# Side-chain changes in a nanobody against acyl-CoA hydrolase

The target was a bacterial acyl-CoA hydrolase.

Target sequence: MNEISIAHLVKSEDLNHHGTLFAGRIAEWFVEACFIAACDLIKKPENIVCLKIHGLEFKKSATKGDIIKIKSRVVLTGRSSVKTYAKIYKNDEAEPILEGFATFVHVDENGRPAPHNVTLPESESEEERILRERARQIT

Starting nanobody, numbered sequentially along the chain: EVQLVESGGGLVQPGRSLTLSCAASGFILSDYLAGWYRQAPGKQRELVAAIYGEVTLYADSVKGRFTISRDNAKNSIYLQMNSLRPEDTALYYCAAFNILTFQAYWGQGTQVTVSS

Folding the sequences together gives this model.
Amino acid sequence: MNEISIAHLVKSEDLNHHGTLFAGRIAEWFVEACFIAACDLIKKPENIVCLKIHGLEFKKSATKGDIIKIKSRVVLTGRSSVKTYAKIYKNDEAEPILEGFATFVHVDENGRPAPHNVTLPESESEEERILRERARQIT
Amino acid sequence: EVQLVESGGGLVQPGRSLTLSCAASGFILSDYLAGWYRQAPGKQRELVAAIYGEVTLYADSVKGRFTISRDNAKNSIYLQMNSLRPEDTALYYCAAFNILTFQAYWGQGTQVTVSS
């Protein structure tokens, strides 16, 4: 199971009027990292669309010069869908500043859901097993 | 005017190498999931390799033989194809996907033919 890791430098243009990282920007980075994890599994970027972001909780702020690291993975597969999970870290801090789930759908040439025919490998740890159960509960 | 222009295709013998190039104009390629696809006669187009930030993705059939790279100063991506096989024969396309809007841009393709 591959974990995708993407980093961004927080720049002046990424800030809101209070001088902290704009919520829309970090949500964008969340979706990007999750999309790449889905693409790594399905291998058809042109046929993957985002269906749902299952909520984001902004636990801590970030500011100019901070390094945002997003780590994402696929945690659940359906027939045409995949659900991803990502954690976002600031600098070298141990606790994530954001975490959440997103659902992507594999589609055919007409934009309609189509089977992706992939499955997740068996979980490698108890932590991953618990995360996958959490993913089944999220709507 | 958004454009992706491929180059570097040609006829090459099995076991040899070839480098494809793709230059983008009208947009910043590094903001996109950029990559190479190929389509052999009678087959569906398939992903060969893609790059976004530090992350690269490869089709299983090309892992270890092909390498994708990016040069941001030239707004370009490349595909180094080593140990070419006849089954690599295809029309190779450059593509870029906006991850947020799912807008796709495609090049015209460059032919690679691997034959003795």

All structures and binding changes described here were computed, not observed.

1. Binding with L33I was predicted to worsen sharply relative to the starting design, the first reference. In CDR1, leucine had rested against target I36 and P45, whereas isoleucine met target F35 instead, and binder I99 also lost target I36. Branching nearer the backbone probably fitted this hydrophobic patch poorly.

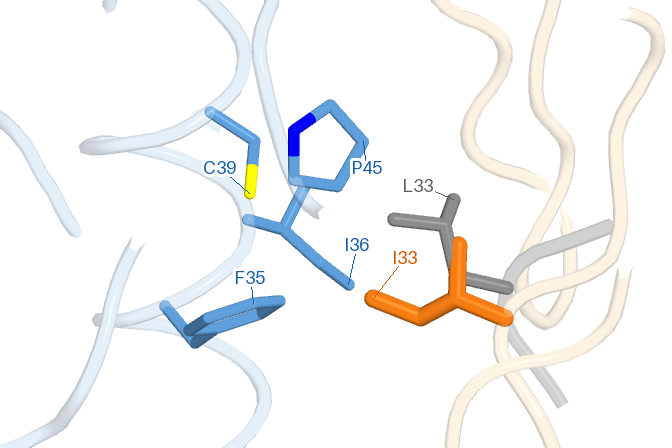
L33I, with the old side chain gray, the new one orange, and target F35, I36, C39 and P45 blue. These views use one predicted model apiece and draw its polar contacts as dashes; the text follows the consensus of the predictions, so the two can differ.

2. The Y52M variant was predicted to bind the target worse. In CDR2, methionine preserved the packing against target E32 and I36 but could not replace tyrosine's hydrogen bond to E32. Binder L33 and I99 also lost target I36, so the cost may have extended beyond that bond.

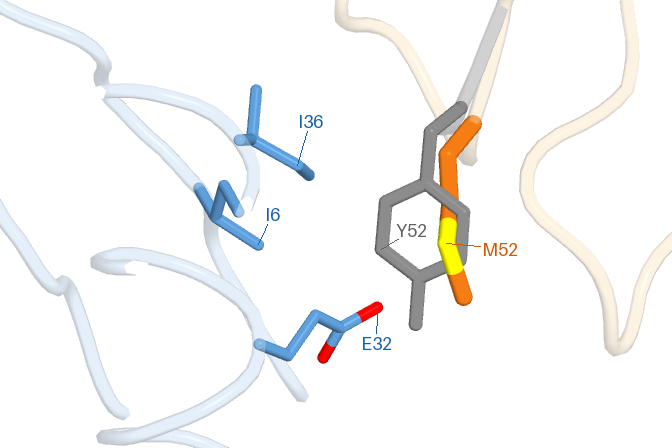
Y52M with target I6, E32 and I36.

3. Under F102R, the modelled interface became stronger. This CDR3 position gave up target F35, retained V49 and gained a hydrogen bond to the backbone of target E46. Arginine apparently helped by combining a long nonpolar stem with a tip that donates hydrogen bonds. The variant became the reference.

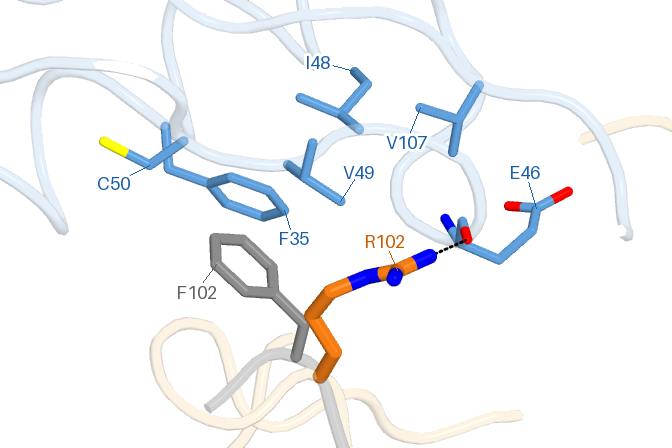
F102R with target F35, E46, I48 and V49.

4. After Y52P, the binder was expected to hold the target far more loosely than the reference did. Tyrosine had touched target I6, E32 and I36 and hydrogen-bonded to E32. The variant could not be placed reliably, but proline lacks tyrosine's reach and hydroxyl and may have distorted CDR2.

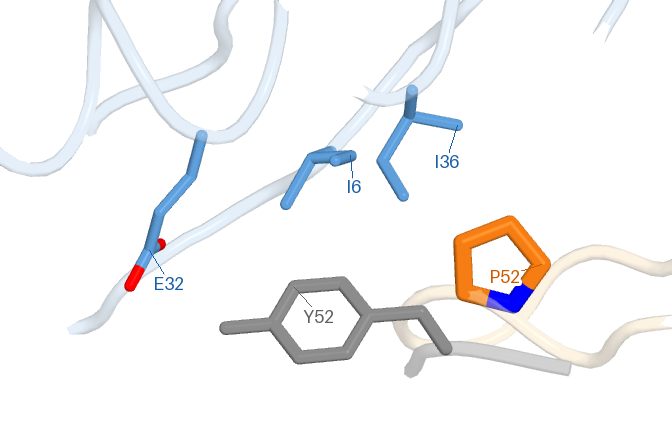
Y52P laid onto the reference pose, with target I6, E32 and I36.

5. In the computational screen, I99E was predicted to weaken binding. In CDR3, isoleucine had lain against E32, F35 and I36 of a target helix. Glutamate kept only F35 of these, reaching target V49 and C50 and hydrogen-bonding to the C50 backbone. That bond probably could not repay the lost packing and a charge among hydrophobic neighbors.

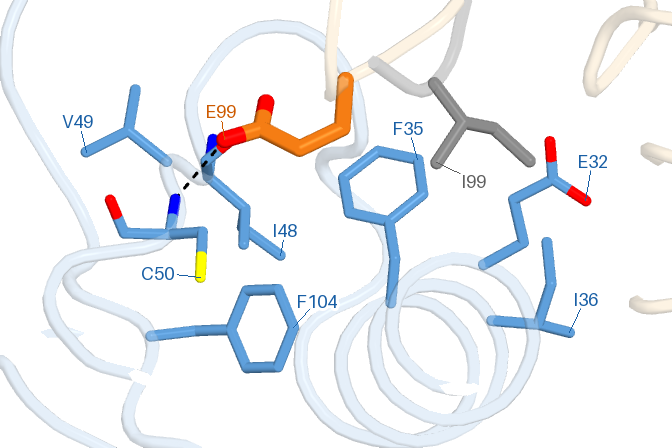
I99E with target E32, F35, I36, V49 and C50.

6. With L57Y, the binder ranked far below the reference in predicted binding. This CDR2 leucine had sat against target C39 and D40. The aromatic ring may have been too bulky there, although no dependable pose was available to show it.

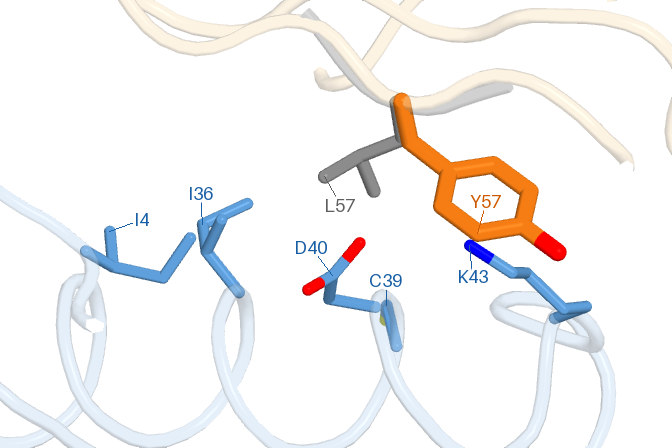
L57Y laid onto the reference pose, with target C39, D40 and K43.

7. Binding with I99Y was computed to worsen. Tyrosine retained target E32 and F35 but lost I36, while neighboring binder L100 lost target E28. A flat ring seemed to match the helix less well than compact isoleucine.

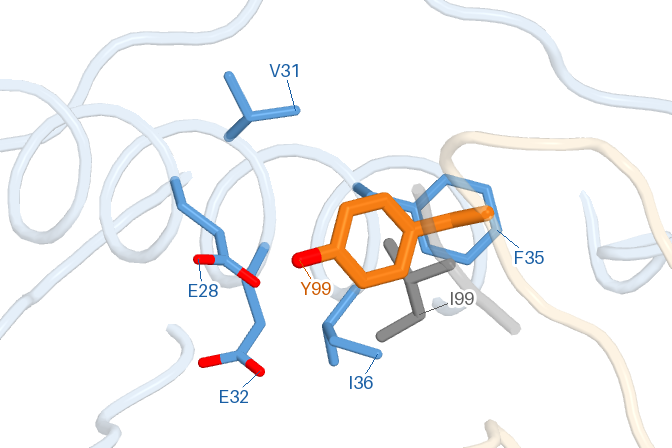
I99Y with target E28, E32, F35 and I36.

8. The V55F variant was predicted to bind far worse. In CDR2, valine had touched I4 and I6 on a target strand. Phenylalanine kept I4 but exchanged I6 for target I36 and D40. Binder L33 lost target I36, and binder Y58 lost its backbone hydrogen bond to target K43, suggesting that the ring displaced other parts of the interface.

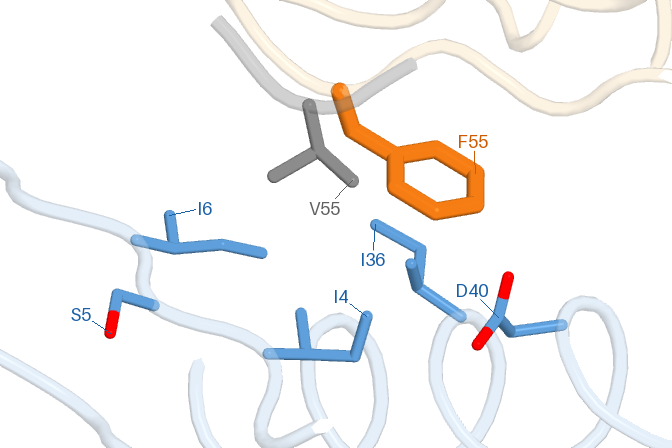
V55F with target I4, I6, I36 and D40.

9. Under I99H, the modelled interface became weaker. Histidine touched target V31, E32 and F35, and contacts also shifted at binder L33 and V55. Like glutamate and tyrosine, it lost target I36, which pointed to that hydrophobic contact as part of isoleucine's advantage.

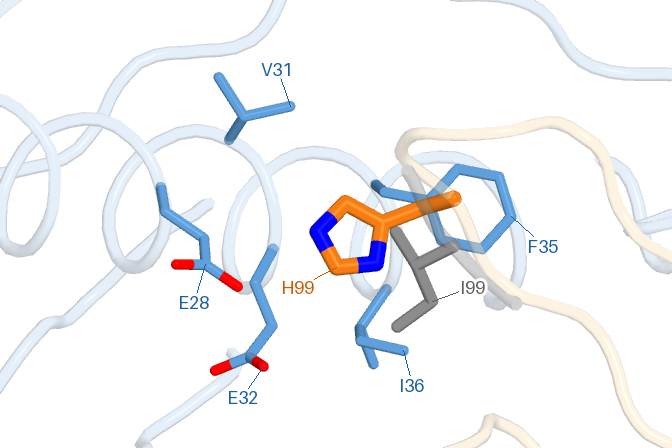
I99H with target V31, E32, F35 and I36.

10. After V55A, the binder was expected to hold the target more tightly than the reference did. Valine had packed against target I4 and I6, whereas alanine only grazed I4, S5, I6 and I36. The contacts alone did not explain the gain, though a smaller side chain may have eased crowding. The change was carried forward.

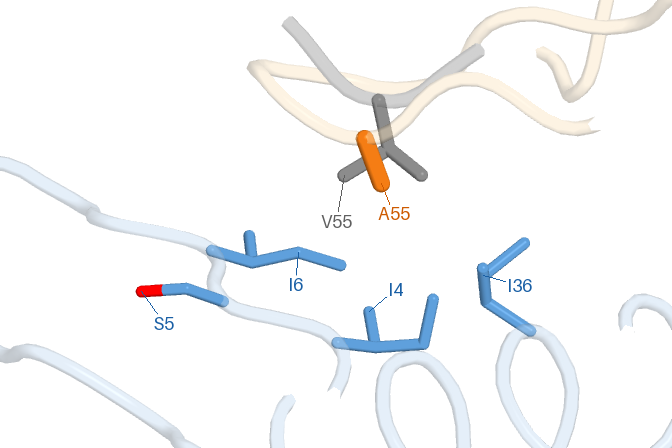
V55A with target I4, S5, I6 and I36.

11. In the screen, G53R was predicted to strengthen binding. This CDR2 glycine had made no lasting contact with the target. Arginine lay against target I6 and H8 and hydrogen-bonded to the A7 backbone, plausibly helping by covering more of the strand. It joined V55A/F102R in the reference.

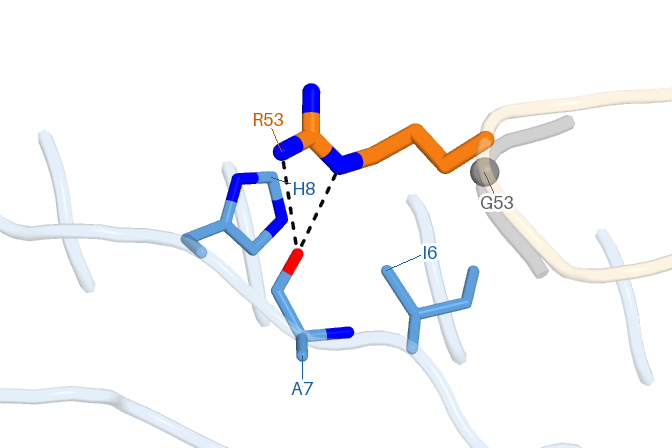
G53R with target I6, A7 and H8.

12. With L57K, the binder fell far below the reference in predicted binding. As with tyrosine, no reliable pose emerged. Both replacements were longer and more polar than leucine, so the site at target C39 and D40 seemed to prefer a compact hydrophobic group, despite D40's negative charge.

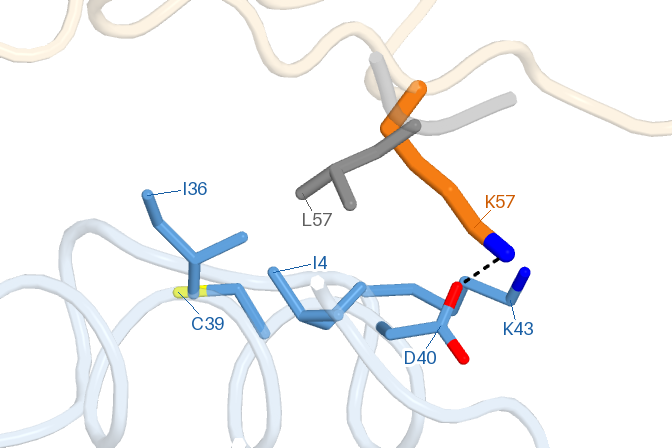
L57K laid onto the reference pose, with target C39, D40 and K43.

13. Binding with R53F was predicted to hold about level, and the reference kept arginine. Phenylalanine preserved the packing against target I6 and H8 without the hydrogen bond to A7. Covering the strand therefore seemed to matter more than that bond or a positive charge.

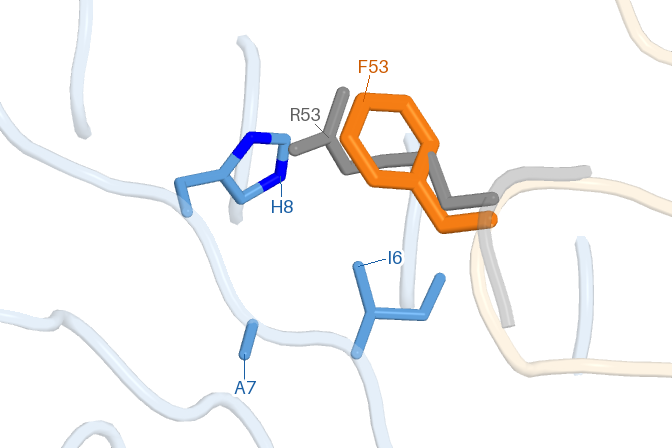
R53F with target I6, A7 and H8.

14. The L33V variant was computed to bind worse. Valine lost target P45 and only brushed F35 and I36, while binder I99 lost target I36 and binder L100 lost target E32. Neither valine nor isoleucine reached P45, suggesting that leucine's shape mattered as well as its hydrophobicity.

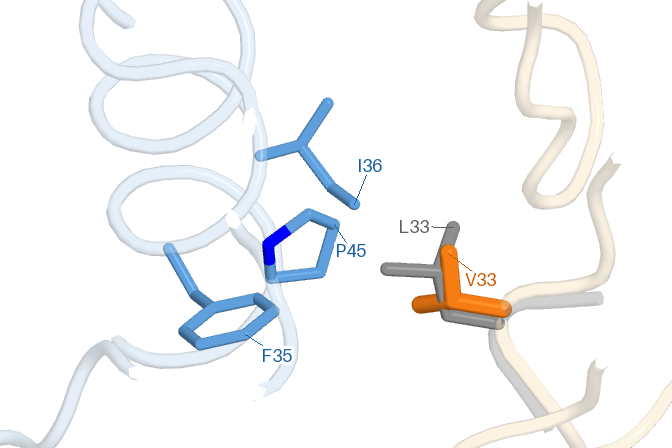
L33V with target F35, I36 and P45.

15. Under R102I, the modelled interface weakened. In the reference, arginine hydrogen-bonded to the backbone of target E46 and I48 and leaned on V49. Isoleucine made no persistent target contact and, like the original phenylalanine, had no side-chain donor for those bonds.

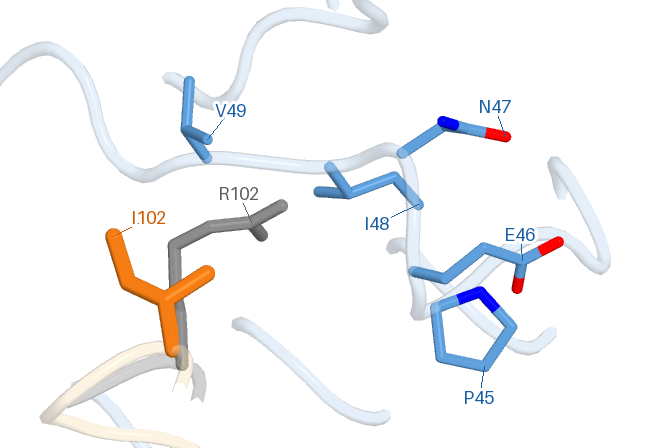
R102I with target E46, I48 and V49.

16. After E54Q, the binder was expected to hold the target about as tightly as the reference did, and the change was not kept. Both residues at this CDR2 position touched target A7 and hydrogen-bonded to its backbone, so the charge appeared to matter little.

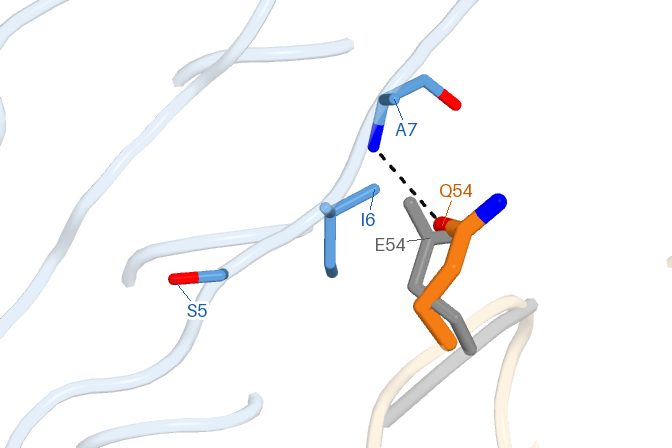
E54Q with target S5, I6 and A7.

17. The screen predicted that R53E would weaken binding. Glutamate kept target I6 but lost H8 and the bond to A7, and binder A55 lost its contact with I6. Since phenylalanine had managed without that bond, the lost packing or the negative charge was the likelier cause.

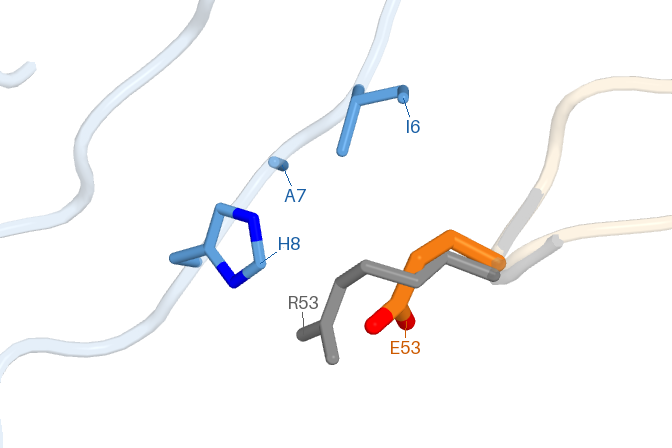
R53E with target I6, A7 and H8.

18. With A55M, the binder ranked below the reference in predicted binding. Alanine had rested on target I6. Methionine spread across I4, S5 and I6, but binder R53 lost its own contact with I6. As with phenylalanine here, extra bulk seemed to come at the expense of other binder residues.

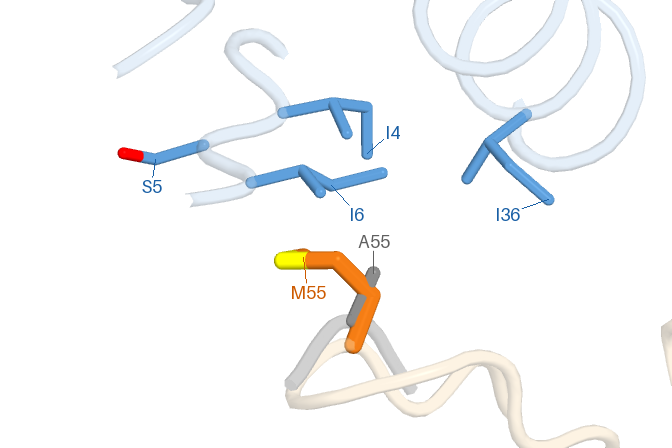
A55M with target I4, S5 and I6.

The best design overall carried G53R/V55A/F102R. It was predicted to bind far better than the starting nanobody, and its interface was modelled with confidence.

Final sequence: EVQLVESGGGLVQPGRSLTLSCAASGFILSDYLAGWYRQAPGKQRELVAAIYREATLYADSVKGRFTISRDNAKNSIYLQMNSLRPEDTALYYCAAFNILTRQAYWGQGTQVTVSS

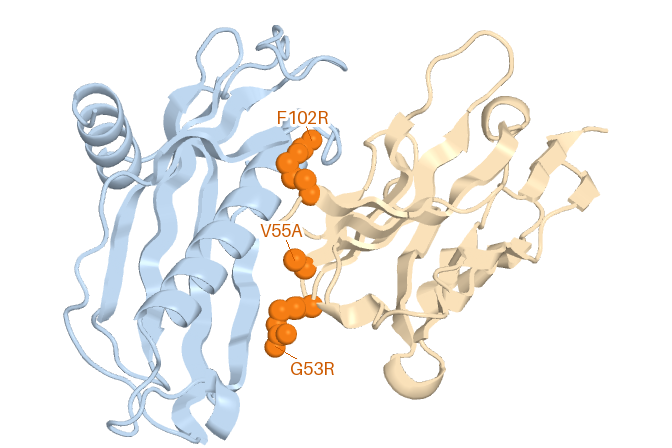
The final complex, with the target pale blue, the binder pale orange and the G53R/V55A/F102R side chains as orange spheres.

Against this target, the predictions favored closely fitting hydrophobic side chains along the helix spanning E28 to D40. Binder L33, L57 and I99 filled that role, with Y52 adding a hydrogen bond to target E32. Along the target strand from I4 to H8, they favored arginine or phenylalanine at binder position 53 and a small alanine at 55, while 54 accepted glutamate or glutamine. At 102, they favored arginine, which reached the backbone of target E46 and I48. Binder Y37, L47, Y58, F97 and L100 also contacted the target but were not varied.

The predictions argued against β-branched residues at binder position 33, methionine or proline at 52, glycine or glutamate at 53, bulk at 55, longer polar residues at 57, rings or a negative charge at 99, and purely hydrophobic side chains at 102.